Student: The target is a winged helix-turn-helix transcriptional regulator from Shimia, possibly just one domain of it: MEKTSSFTISRDEYDLKCATRQTFEILSDKWVPGLIYLLSRGSHRPGELLRRLDGLSKKMLTQTLRNLEQWGVVHRQVFDVIPPHVEYSLTPLGQTFVEPIALLHGWAQSHKTEVGEVFALQQAARRAKAAETTKG

The starting binder is a nanobody: EVQLVESGGGLVQPGGSLRLSCTASGMSDEIAQMGWYRQAPGNQRELAATIQANGNTIYADSVKGRFTISRDKNTVYLQMNSLKPEDTAVYYCHLLLESPGGDFSYYWGQGTQVTVSS

Where does it sit?

Tutor: On a largely helical surface that includes target Y37, S40 and Q95 to H105, plus the loop from R41 to S43. CDR2 meets that loop, while CDR3 lies across the helices. Numbering is sequential along each chain, with no antibody scheme. All structures and binding effects here are computed; none is measured. Each candidate is compared with the reference, the best design so far.

Student: Take F104Q. In CDR3, F104 rests against target Y37, I101, A102 and H105.

Tutor: Predicted affinity decreases sharply, and the candidate has no reliable placement. That patch is largely nonpolar, so a polar amide is probably a poor substitute for the ring.

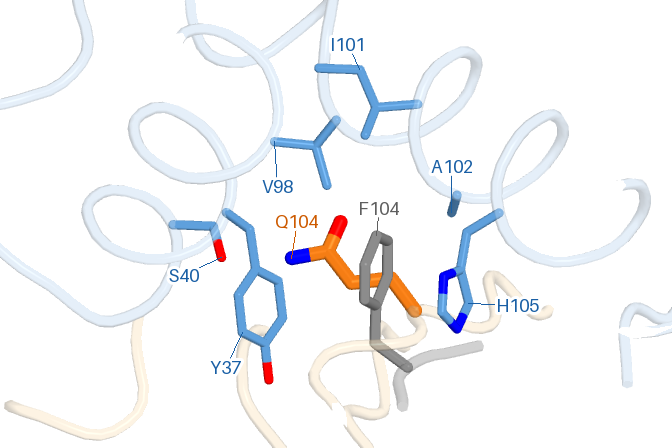
F104Q overlaid on the reference pose near target Y37, I101, A102 and H105, with the old side chain gray, the new one orange and target residues blue. Here and below, any dashes link polar atoms that lie close in one sampled model; some don't hold up in repeat predictions, and the text doesn't count them.

Student: What about G102F/D103G, also in CDR3? G102 only grazes target Y37, and D103 grazes target Y37, H105 and Q109.

Tutor: The modelled interface improves, and this becomes the reference. F102 packs against target Y37, L38 and L53, while G103 makes little contact. Binder N56 also gains a hydrogen bond to the backbone of target S43. The ring plausibly covers unused hydrophobic surface, though glycine may help the loop bend, so neither edit gets sole credit.

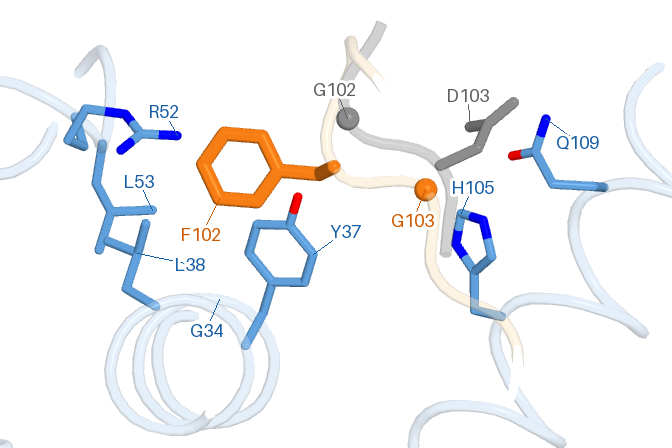
G102F/D103G near target Y37, L38, L53 and H105.

Student: And I58Y/F102D/Y106F? I58 in CDR2 touches target L90, P92 and Q95, F102 has the contacts just described, and Y106 in CDR3 touches target V98 and E99.

Tutor: This is expected to be a much weaker binder, with no dependable pose. Putting a charge beside two target leucines looks costly, but the three edits cannot be separated.

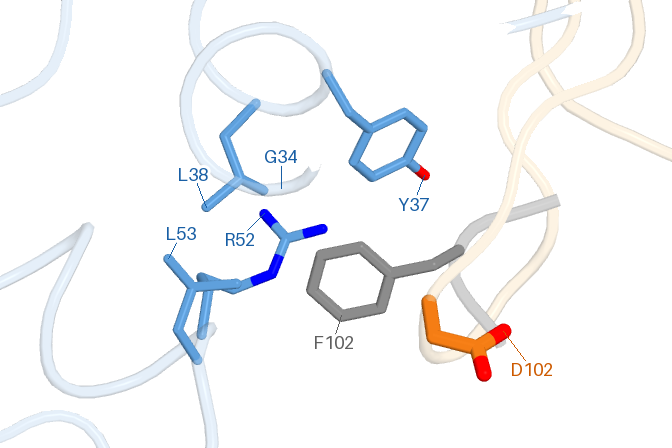
F102D near target Y37, L38 and L53.

Student: Y59F takes the hydroxyl off a CDR2 residue that just brushes target P92.

Tutor: Predicted affinity is essentially unchanged, and the reference stays. F59 is equally peripheral, so the hydroxyl apparently contributes little. Binder F102 picks up target G34, with no evident benefit.

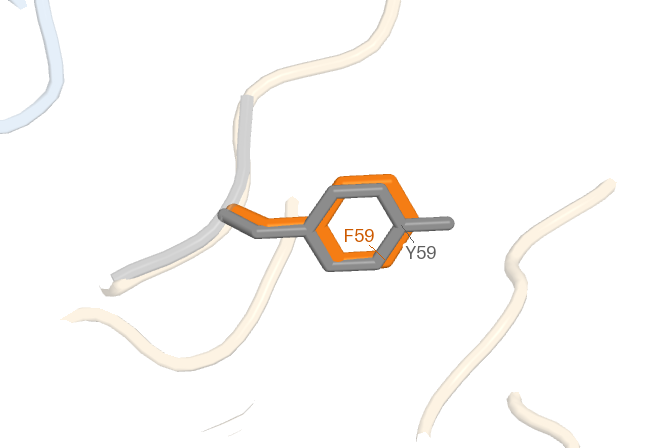
Y59F, with no target residue close enough to be drawn.

Student: How does L96F/F102Y fare? L96 in CDR3 contacts target V98, and F102 contacts target Y37, L38 and L53.

Tutor: The modelled interaction gets much weaker. F96 reaches target S40 as well as V98. Y102 hydrogen-bonds to the backbone of target R52 but gives up the earlier packing, and binder N56 loses its bond to the target S43 backbone. One polar contact may not repay the lost packing, though the bulkier F96 could also be responsible.

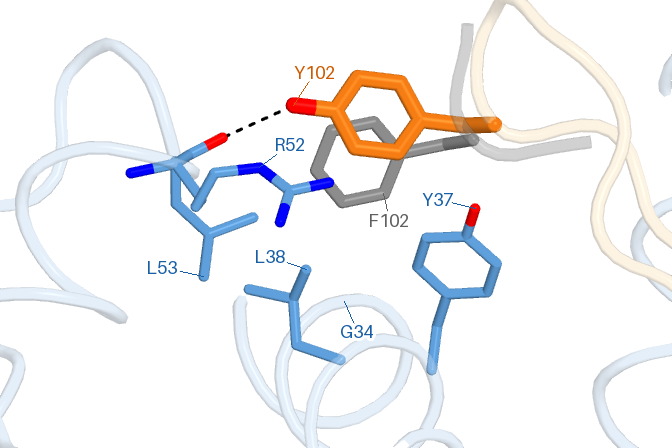
F102Y near target Y37, L38, R52 and L53.

Student: In CDR2, N54 has a backbone-to-backbone hydrogen bond with target R41 and lies against target G42. What does N54L do?

Tutor: It is favored by the calculation and becomes the reference. L54 keeps both contacts and adds packing on target R41, probably because leucine suits the nonpolar stretch of the arginine side chain. Binder N56 and F102 also gain contact with target G42 and G34, respectively.

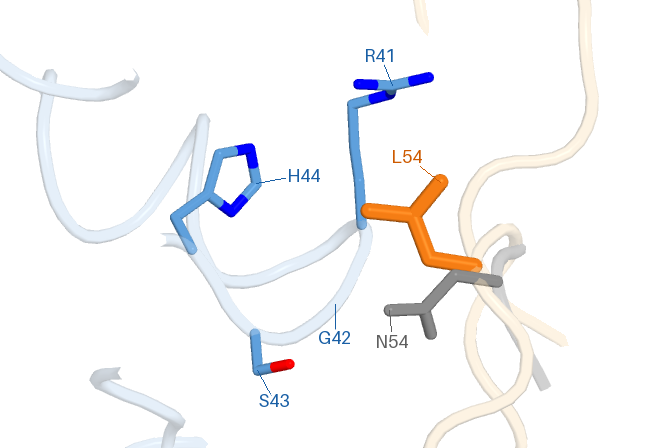
N54L beside target R41, G42, S43 and H44.

Student: Consider T50S/F104R/Y106R. T50 in CDR2 touches target Q95, F104 now covers target Y37, V98, I101 and A102, and Y106 touches target V98 and E99.

Tutor: Predicted affinity decreases steeply, and no convincing complex emerges. Although arginine could in principle pair with target E99, two charges now replace rings on largely nonpolar surface. That fits the F104Q result, without showing which edit matters most.

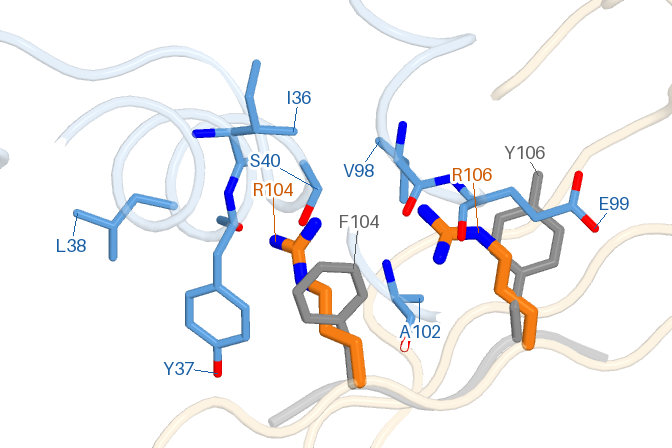
F104R/Y106R overlaid on the reference pose near target Y37, V98, E99 and A102.

Student: What happens with N56R/F102G? N56 in CDR2 lies against target G42 and S43, hydrogen-bonding to the serine's side chain and backbone. F102 contacts target G34, Y37, L38, R52 and L53.

Tutor: The modelled interface deteriorates. R56 bonds instead to target S89 and the L90 backbone, G102 hardly reaches target Y37, and binder F104 loses target V98. The new bonds apparently fail to make up for the missing ring and the lost hold on target S43.

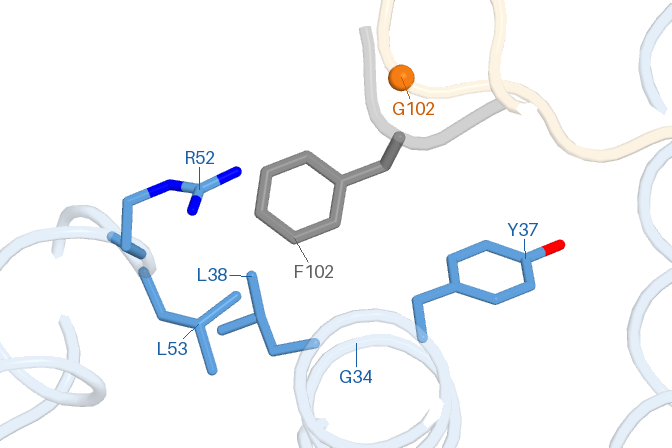
F102G near target G34, Y37, L38, R52 and L53.

Student: And A32G/Y106S? A32 in CDR1 skims target S40 and R41, while Y106 rests on target V98 and E99.

Tutor: The modelled interaction is about as strong as before, so the reference stands. G32 remains marginal. S106 hydrogen-bonds to target E99, while binder framework residue W108 loses its contacts with that glutamate. The changes may offset each other, and a ring at 106 seems dispensable.

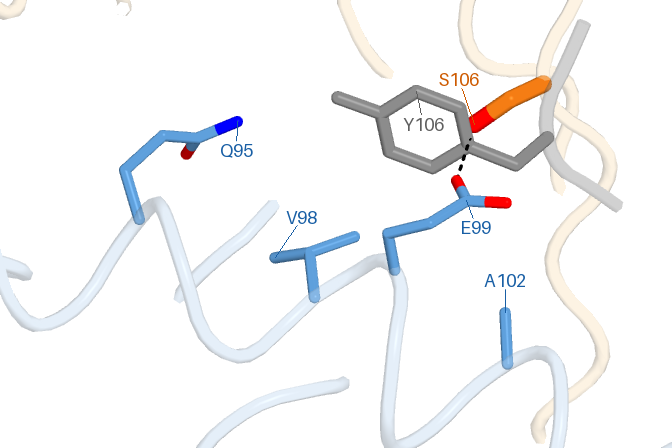
Y106S near target Q95, V98, E99 and A102.

Student: Suppose A32, with its faint contact with target S40 and R41, gets the edit A32S.

Tutor: Predicted affinity holds about level, and the edit is not kept. S32 hydrogen-bonds to the side chain and backbone of target S40, which binder F104 now touches too. However, binder T50 loses target Q95 and binder W108 loses target E99, perhaps cancelling the gain.

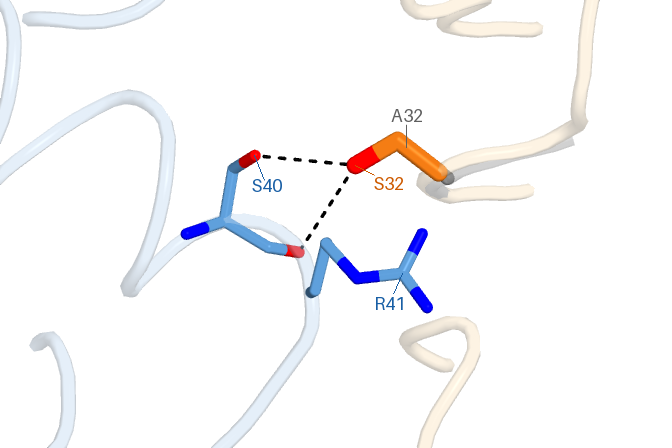
A32S beside target S40 and R41.

Student: Then there is L54F/Y106H. L54 packs on target R41 and G42 and has the backbone bond, and Y106 lies on target V98 and E99.

Tutor: The calculation strongly disfavors it and gives no trustworthy pose. A rigid ring may fit the target loop less well than leucine. Position 106 tolerated serine, but that does not guarantee it accepts histidine.

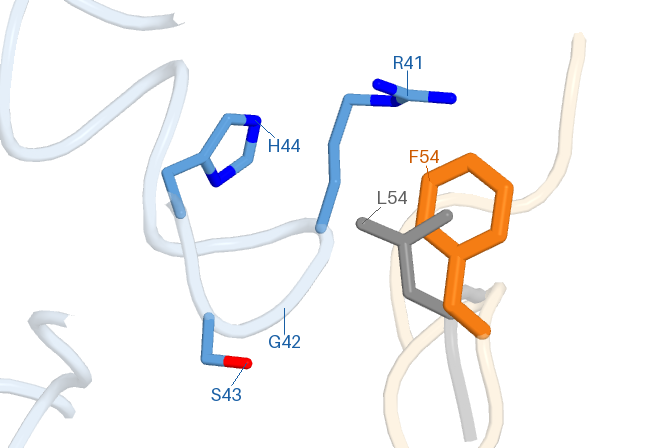
L54F overlaid on the reference pose beside target R41, G42, S43 and H44.

Student: What of I58Q/E98Y? I58 contacts target L90, P92 and Q95. E98 in CDR3 packs on target Y37 and R41 and forms a salt bridge with the latter.

Tutor: Expect a much weaker binder, in a shifted pose. Q58 only grazes target T96. Y98 keeps the packing and hydrogen-bonds to target S40, but cannot form the salt bridge. Binder Q33 leaves target S40 and Q95 for E99, which binder Y37 also bonds, and binder E30 pairs with target R41. Losing the nonpolar contact at 58, the charge at 98, or both may unseat the nanobody.

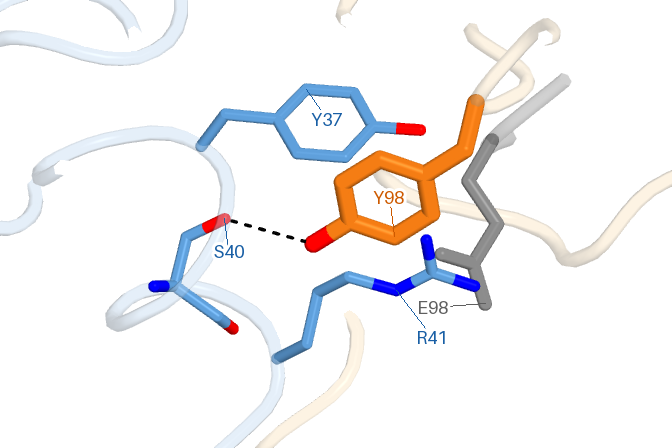
E98Y near target Y37, S40 and R41.

Student: How about N56Y/I58L/F104V? N56 bonds to target S43, I58 touches target L90, P92 and Q95, and F104 covers target Y37, V98, I101 and A102.

Tutor: The modelled interface deteriorates severely, leaving no credible placement. Valine is hydrophobic but may be too short to span that patch, and tyrosine is unlikely to reproduce asparagine's bonds. The individual effects are unresolved.

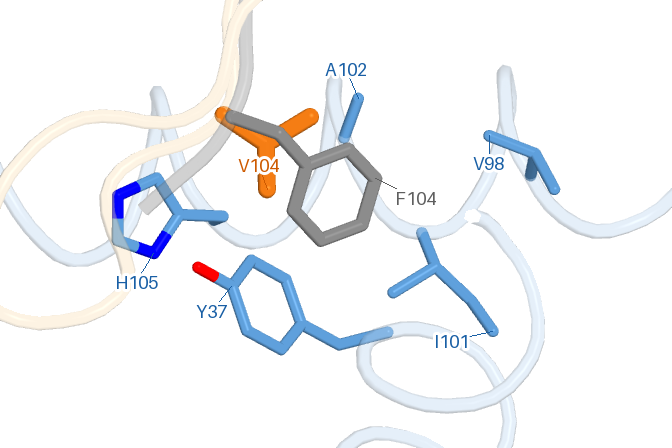
F104V overlaid on the reference pose near target Y37, V98, I101, A102 and H105.

Student: Take A32S/I58L/S99R. A32 skims target S40 and R41, I58 touches target L90, P92 and Q95, and S99 in CDR3 has a backbone hydrogen bond to target Y37.

Tutor: Predicted affinity increases, making this the reference. S32 bonds twice to target S40, L58 packs on target T91, P92 and Q95, and R99 only brushes target Y37 and H105. In the binder, the P100 backbone gains a bond to target H105, A53 gains target R41 and F104 gains target S40, while L47 and T50 lose their packing. A32S alone was neutral, so the gain probably involves the other edits or the combination. The contacts don't settle which.

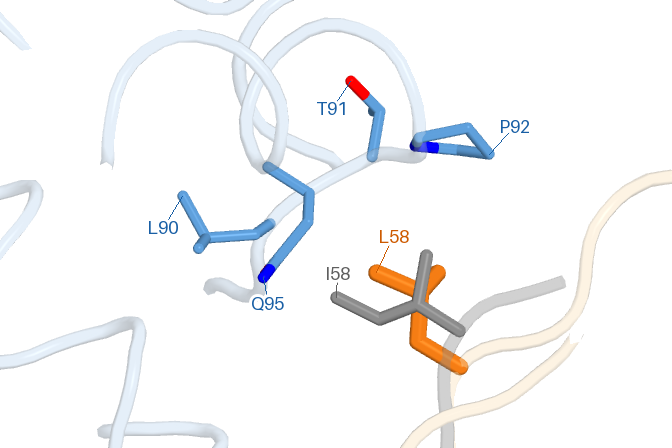
I58L near target L90, T91, P92 and Q95.

Student: And L54D, where L54 lies against target R41 and G42 and keeps its backbone bond?

Tutor: The modelled interaction gets far weaker, with no reliable pose, so the reference stays. A nearby arginine does not ensure a salt bridge. Aspartate probably sacrifices leucine's packing and is costlier to strip of water than the original asparagine.

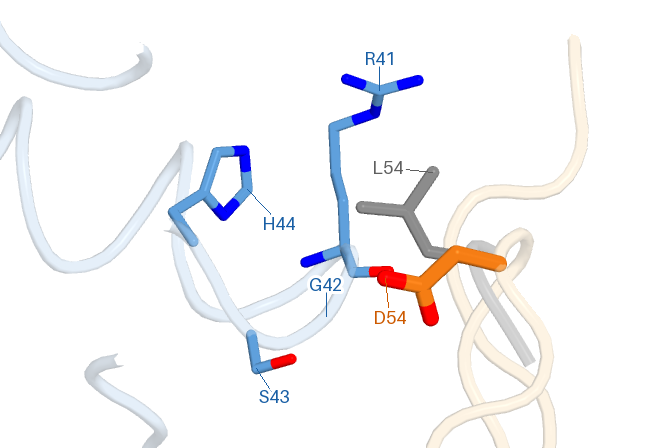
L54D overlaid on the reference pose beside target R41, G42, S43 and H44.

Student: Which design comes out best overall?

Tutor: The one carrying A32S/N54L/I58L/S99R/G102F/D103G. It is expected to be a much stronger binder than the start, though its modelled interface is only moderately certain. Its sequence is: EVQLVESGGGLVQPGGSLRLSCTASGMSDEISQMGWYRQAPGNQRELAATIQALGNTLYADSVKGRFTISRDKNTVYLQMNSLKPEDTAVYYCHLLLERPGFGFSYYWGQGTQVTVSS

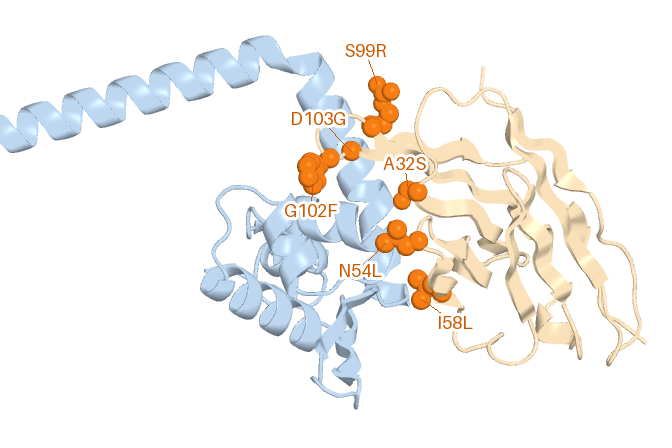
The whole final complex, with the target pale blue, the binder pale orange and side chains that differ from the start as orange spheres.

Student: So what does this target want from a binder?

Tutor: The predictions favor two phenylalanines in CDR3: F102 against target Y37, L38 and L53, and F104 against target Y37, V98 and A102. In CDR2 they favor leucine at 54, packing on target R41 and G42, and a branched aliphatic residue at 58 over target P92. The best design also keeps binder N56 bonded to target S43 and binder E98 paired with target R41, although neither was changed alone. Binder positions 32, 59 and 106 allow some variation.

Avoid glutamine at 104 and aspartate at 54, each strongly disfavored on its own. On the weaker evidence of combined edits, be wary of other replacements for either phenylalanine, and of rings at 54, 56, 58, 96 or 98. Extra hydrogen bonds do not reliably raise predicted affinity here, especially when they come at the cost of packing.